# Tuning a minibinder against a winged helix-turn-helix regulator

The surface in question lies mostly along the helical N-terminal stretch of a winged helix-turn-helix transcriptional regulator from Bacillota, with a small patch from further along the chain. It mixes aromatic and aliphatic side chains with charged ones. The binder is a helical protein of 79 residues.

Target: MVSVKSFKESYGWGRVVAVVEHELLAKQLKALADAKRLQIIRLLGRRSICVCELESLVELTQPAVSHHLKILKEAGLVTDTRQGRWIFYSLNEDTYAEMLNALTVLPSTDGAERIMDNEFDFCLTCKQNKHSKD

Starting binder: SNLRARARRLHREVVRRLRRNGLDEDADYVEDNFNEAMDIIDRLADDDDDDAAAAVAYILRVLIEPLEATLDFVDELDQ

Every structure and outcome here is computed, with effects judged by comparing predicted interfaces, and nothing is measured. Each round makes one or more swaps in the baseline, the best binder so far.

## Round 1: V30Y/E65D

Problem: Does V30Y/E65D give the target a stronger partner than the starting design?

Solution: No, a weaker one is predicted. The swaps put a large aromatic ring on binder helix 2 and shorten an acid on helix 3. Neither design settles into a reliable pose, so contacts cannot explain the difference. The start remains the baseline.

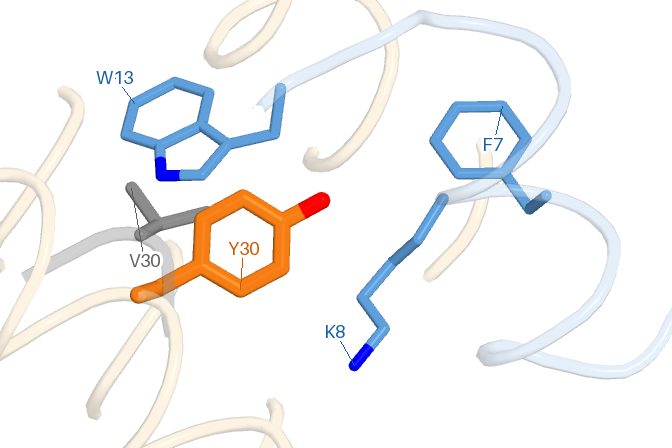
V30Y near target F7, K8 and W13, with the old side chain gray, the new one orange and target residues blue. These views use one predicted model apiece and draw its polar contacts as dashes; the description keeps to bonds found in a majority of the models.

## Round 2: L44F

Problem: Claim: the L44F variant binds better than the baseline. Agree or disagree?

Solution: Agree, it is predicted to bind better. With leucine here on helix 2, the binder has no dependable placement; with phenylalanine, the side chain rests against target K27. The ring plausibly suits the long hydrocarbon stem of that lysine. L44F is carried forward.

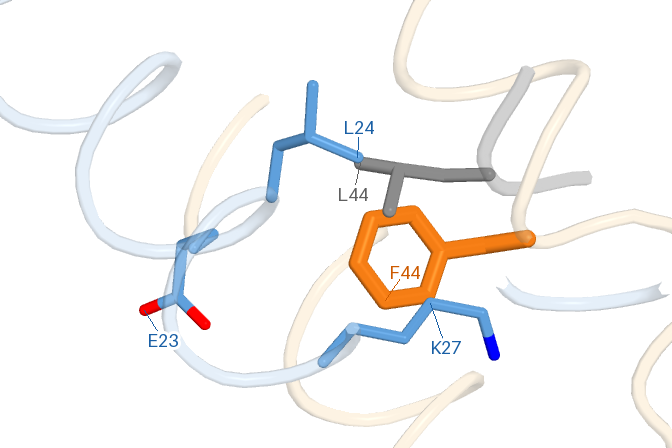
L44F with target E23, L24 and K27.

## Round 3: I40P/L63K

Problem: For binding, is I40P/L63K an upgrade or a downgrade?

Solution: A large predicted downgrade. In the baseline, binder I40 on helix 2 meets target V20 and L24, and binder L63 on helix 3 meets V16. The variant has no reliable pose. Proline can disrupt a helix and lysine brings charge to a greasy contact, so either could be responsible. Both are dropped.

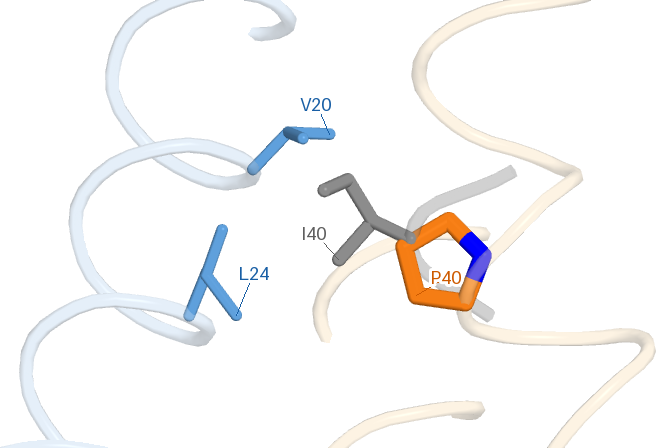
I40P, laid onto the earlier design's pose, with target V20 and L24.

## Round 4: Y58F/P66L

Problem: Does Y58F/P66L make a stronger partner than the baseline?

Solution: No, the prediction is a weaker one. On helix 3, binder Y58 lies against target V19 and E23, and binder P66 against W13 and V16. After the swaps the placement becomes uncertain. The missing hydroxyl or the bulkier leucine might be the cause, and neither swap is kept.

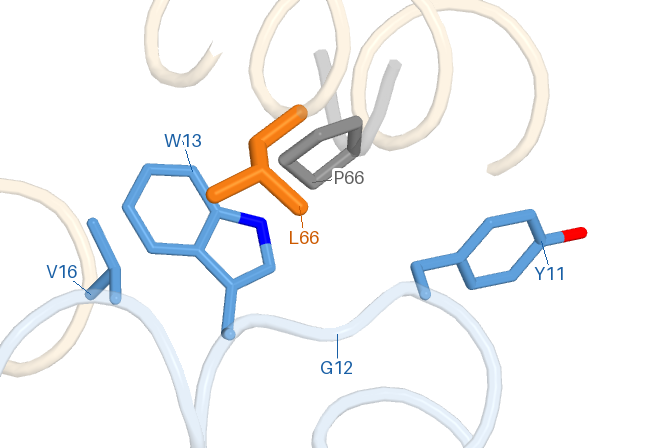
P66L with target Y11, G12, W13 and V16.

## Round 5: R43M

Problem: Claim: R43M improves on the baseline. Agree or disagree?

Solution: Agree, modelled binding improves. Arginine at this helix 2 position touches target L24, while methionine keeps that contact and also reaches A75. A flexible, uncharged chain probably suits these nonpolar neighbours better. R43M joins L44F in the baseline.

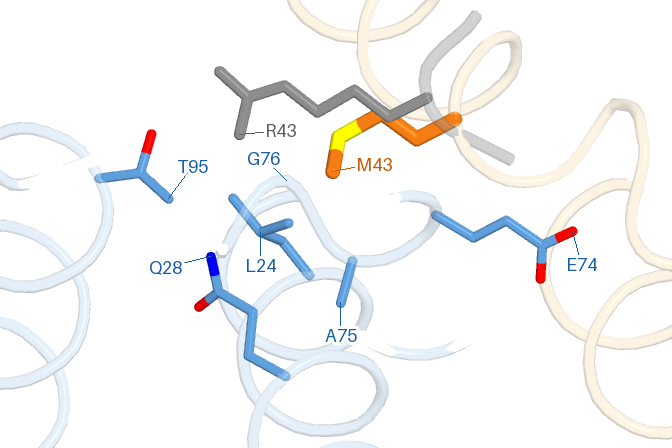
R43M with target L24, Q28, E74, A75, G76 and T95.

## Round 6: E65Q

Problem: Is E65Q an upgrade or a downgrade?

Solution: Neither; it is a sideways move in predicted binding. Binder E65 on helix 3 forms a salt bridge with target R15, which neutral glutamine only grazes. The bridge apparently adds little, perhaps because water competes for both charges. E65 stays.

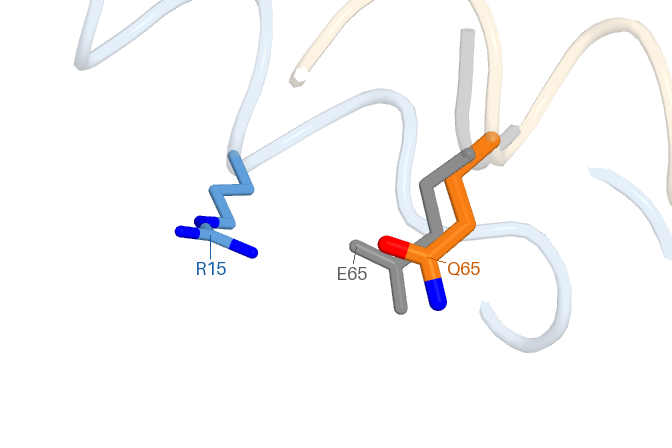
E65Q with target R15.

## Round 7: V62Y/L63E

Problem: Does the target gain a stronger partner in V62Y/L63E?

Solution: No, a far weaker one is expected. On helix 3, binder V62 contacts target R15, V16 and V19, while binder L63 contacts W13 and V16. The variant loses any dependable pose. Tyrosine may crowd the site, and glutamate places a charge against nonpolar groups. Both variants with a charge at 63 fare badly, though each carries a second swap. The baseline stands.

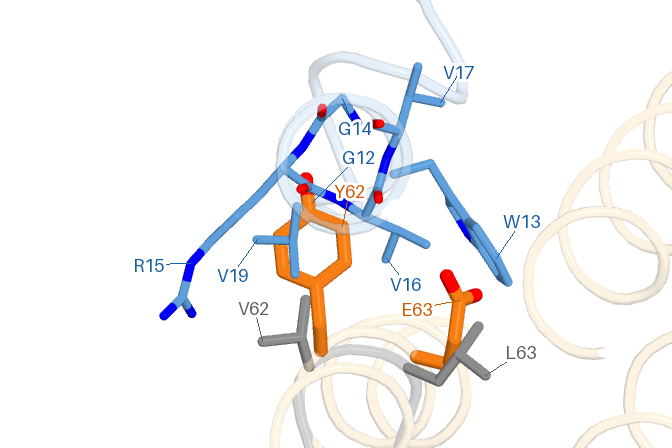
V62Y/L63E, laid onto the earlier design's pose, with target G12 through V17 and V19.

## Round 8: D46H

Problem: Claim: the D46H variant is the better binder. Agree or disagree?

Solution: Disagree; it is computed to be about equal. Binder D46, in a loop, only brushes target K70 and E74, whereas histidine settles against E74. Removing an acid beside another acid sounds helpful, but this contact seems too peripheral to matter. D46 stays.

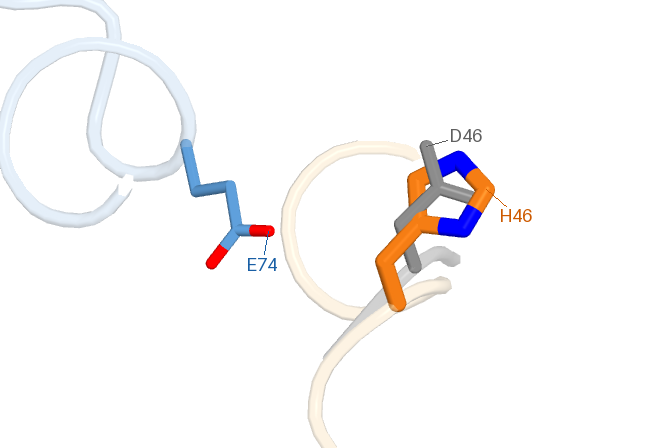
D46H with target E74.

## Round 9: V62T/P66A

Problem: For binding, is V62T/P66A an upgrade or a downgrade?

Solution: A large predicted upgrade. Threonine at binder position 62 keeps target R15 and V16 but gives up V19. Alanine at 66 keeps G12 and W13 but gives up V16. The gain thus comes without new partners for either residue. Replacing proline may let helix 3 form more regularly, and threonine offers valine's shape with a polar group near R15. The credit cannot be divided, and both swaps are carried forward.

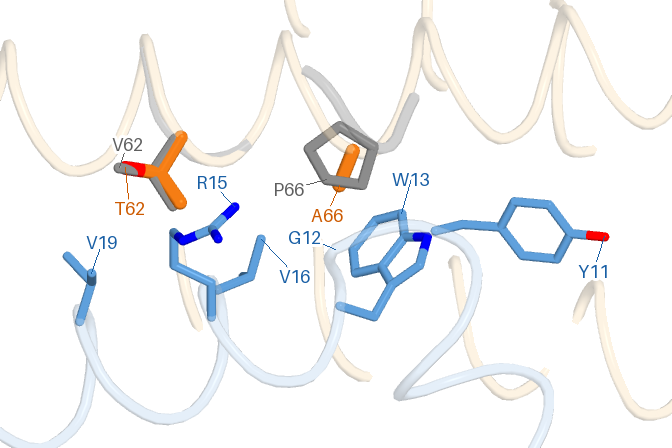
V62T/P66A with target Y11, G12, W13, R15, V16 and V19.

## Round 10: D49T

Problem: Does D49T give the target a stronger partner?

Solution: No, an equivalent one in the prediction. Neither aspartate nor threonine at this binder loop position makes lasting contact with the target, which likely explains why losing the charge matters so little. D49 stays.

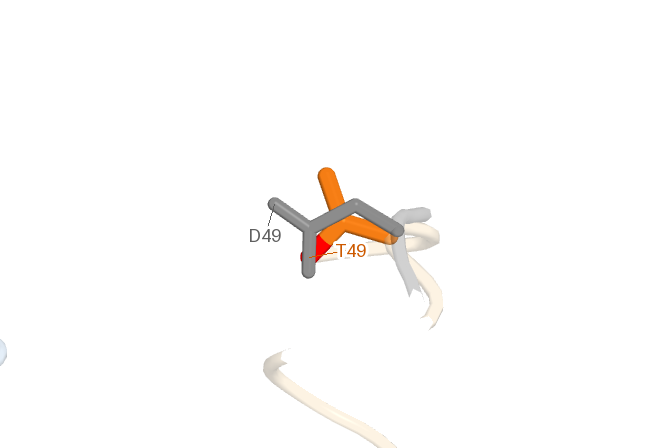
D49T, with no target residue close enough to be drawn.

## Round 11: T62A/A66M

Problem: Claim: T62A/A66M binds better than the baseline. Agree or disagree?

Solution: Disagree; it is predicted to bind far worse. Alanine at binder position 62 trades target R15 and V16 for V19, while methionine at 66 adds V16 to G12 and W13. Binder Y58 picks up E23, but binder Y29 and V30 lose target F7, and binder A69 loses Y11.

A long side chain facing G12 may push the binder away from the aromatic patch. That would fit round 4, though neither round isolates position 66. T62 and A66 stay.

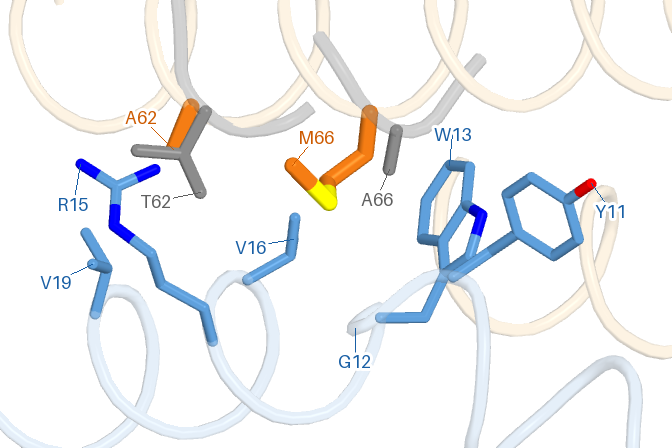
T62A/A66M with target Y11, G12, W13, R15, V16 and V19.

## Round 12: D39R/I40V

Problem: Is D39R/I40V an upgrade or a downgrade?

Solution: An upgrade in modelled binding. On helix 2, binder D39 has no lasting target contact, and arginine only skims L24. The smaller valine at 40 holds target V20 and L24 just as isoleucine does. Elsewhere, binder D51 loses its salt bridge to K30, and binder A55 loses its contact with E23. These changes do not explain the gain, and both swaps enter the baseline together.

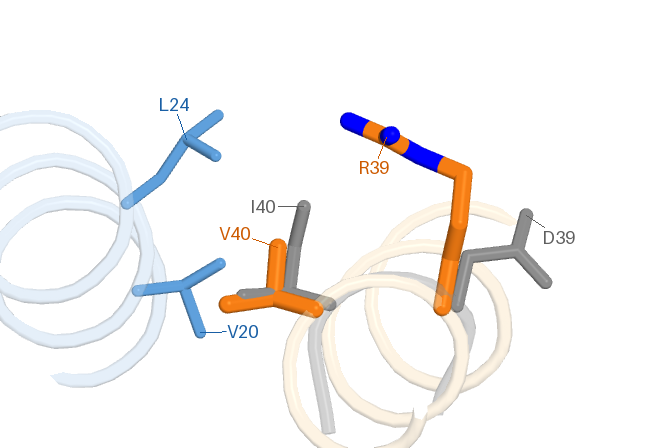
D39R/I40V with target V20 and L24.

## Round 13: A37L

Problem: Does A37L make a stronger partner than the baseline?

Solution: No, a far weaker one is predicted. Binder A37 on helix 2 only grazes target V20, whereas leucine presses against V16 and V20. Binder F44 gains E23 and binder I59 gains V20, but binder M43 loses K27, and binder D46 moves away from the like-charged E74. The extra bulk seems to shift the binder out of a better fit. A37 stays.

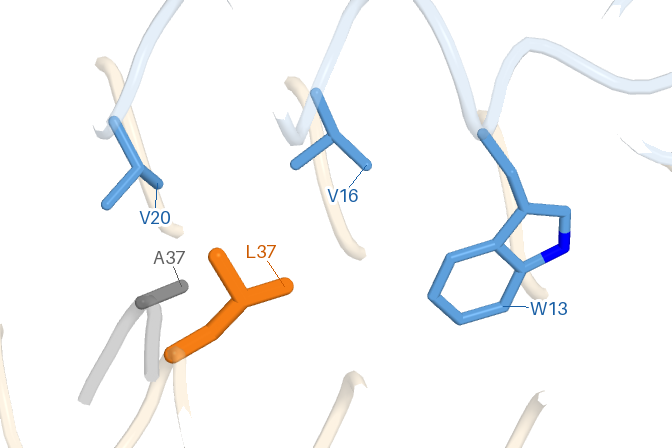
A37L with target W13, V16 and V20.

## Round 14: N33L

Problem: Claim: the N33L variant is the better binder. Agree or disagree?

Solution: Disagree; predicted binding is about equal. Binder N33 on helix 2 lies against target W13. Leucine keeps that contact and adds V17, while binder A55 regains E23. The position appears to accept a polar or a greasy side chain of this size, with no clear reward for extra contact. N33 stays.

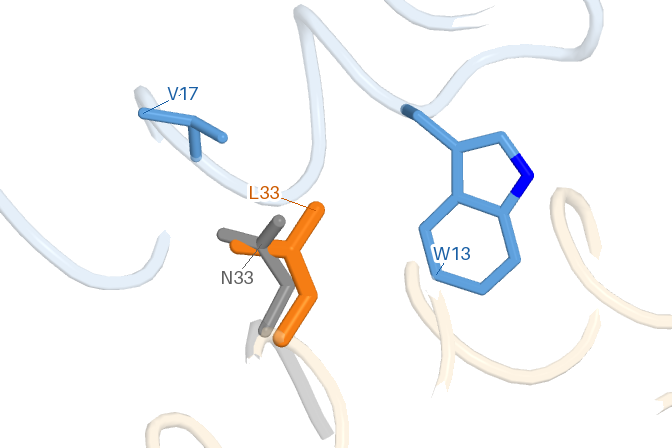
N33L with target W13 and V17.

## Round 15: E36K/A55G

Problem: For binding, is E36K/A55G an upgrade or a downgrade?

Solution: A predicted downgrade. Binder position 36 on helix 2 brushes target V20 both before and after, as does position 55 on helix 3 with E23, so contacts offer no explanation. Glycine may loosen the helix, or the charge reversal may be unfavorable. Both swaps are dropped.

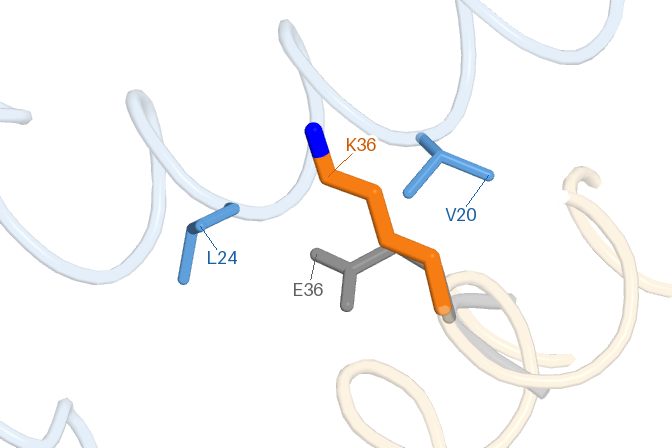
E36K with target V20 and L24.

## Round 16: L67E

Problem: Does L67E give the target a stronger partner?

Solution: No, the computed result is an equivalent one. Leucine and glutamate at this helix 3 position both touch target W13. Glutamate may lay its hydrocarbon stem against the ring while leaving its charge in water. L67 stays.

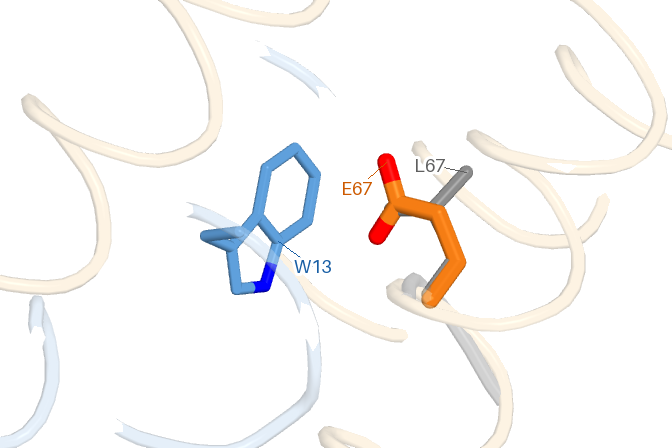
L67E with target W13.

## Round 17: A37M

Problem: Claim: A37M improves on the baseline. Agree or disagree?

Solution: Disagree; it is expected to bind far worse. Where binder A37 just skims target V20, methionine reaches W13, V16, V17 and V20. The shifts seen with leucine recur: binder F44 gains E23, I59 gains V20, M43 loses K27 and D46 leaves E74. Since a branched and a flexible side chain fare alike, size is the likely trouble. A37 stays.

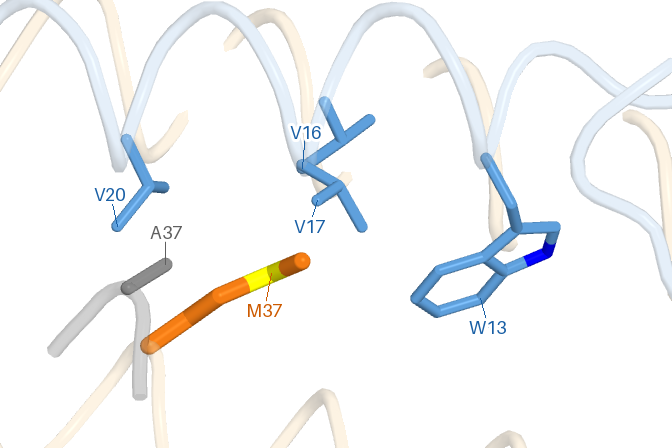
A37M with target W13, V16, V17 and V20.

## Round 18: F73M

Problem: Is F73M an upgrade or a downgrade?

Solution: Neither; predicted binding hardly moves. Binder F73 on helix 3 spans target V2, F7 and Y11, while methionine retains only Y11. Its reach to V2 and F7 appears dispensable. F73 stays.

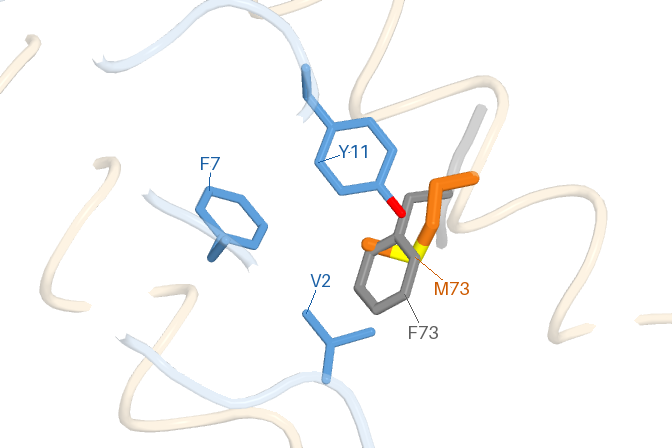
F73M with target V2, F7 and Y11.

## The final design

The best design is the baseline from round 12, carrying D39R/I40V/R43M/L44F/V62T/P66A. It is predicted to bind far better than the start, and its interface is modelled with confidence.

Final binder: SNLRARARRLHREVVRRLRRNGLDEDADYVEDNFNEAMRVIDMFADDDDDDAAAAVAYILRTLIEALEATLDFVDELDQ

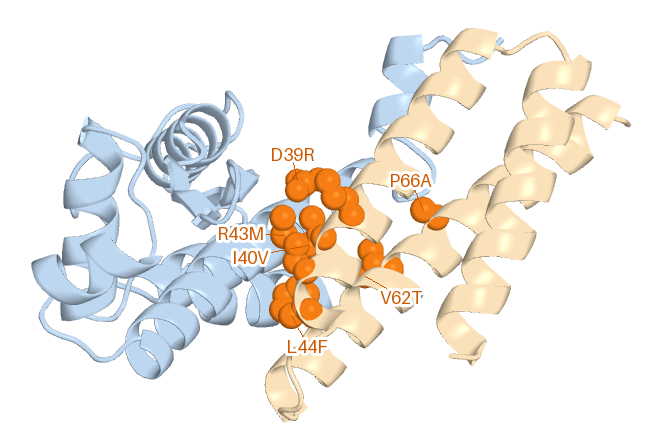
The whole final complex, with the target pale blue, the binder pale orange and side chains that differ from the start as orange spheres.

## What this target wants from a binder

The predictions favor covering the target's aromatic patch of F7, Y11 and W13 from both helix 2 and helix 3. Binder Y29, V30, N33, L63, A66, L67, A69, T70 and F73 share this job, with T70 hydrogen-bonding to W13. Within this group, 33 also accepts leucine, 67 glutamate and 73 methionine.

Along target G12 to V20, the predictions favor modest side chains: alanine at binder position 37, and threonine at 62 paired with alanine at 66. Toward target L24, K27 and A75, they favor nonpolar ones: valine at 40 (tested only alongside R39), methionine at 43 and phenylalanine at 44. Changing the acids at binder positions 46, 49 or 65 alone makes little predicted difference.

The clearest thing to avoid is bulk at 37. Paired swaps also caution against large residues at 62 or 66, charge at 63, proline at 40, and lysine at 36 combined with glycine at 55. On this surface, the predictions reward a side chain that fits over one that simply touches more of the target.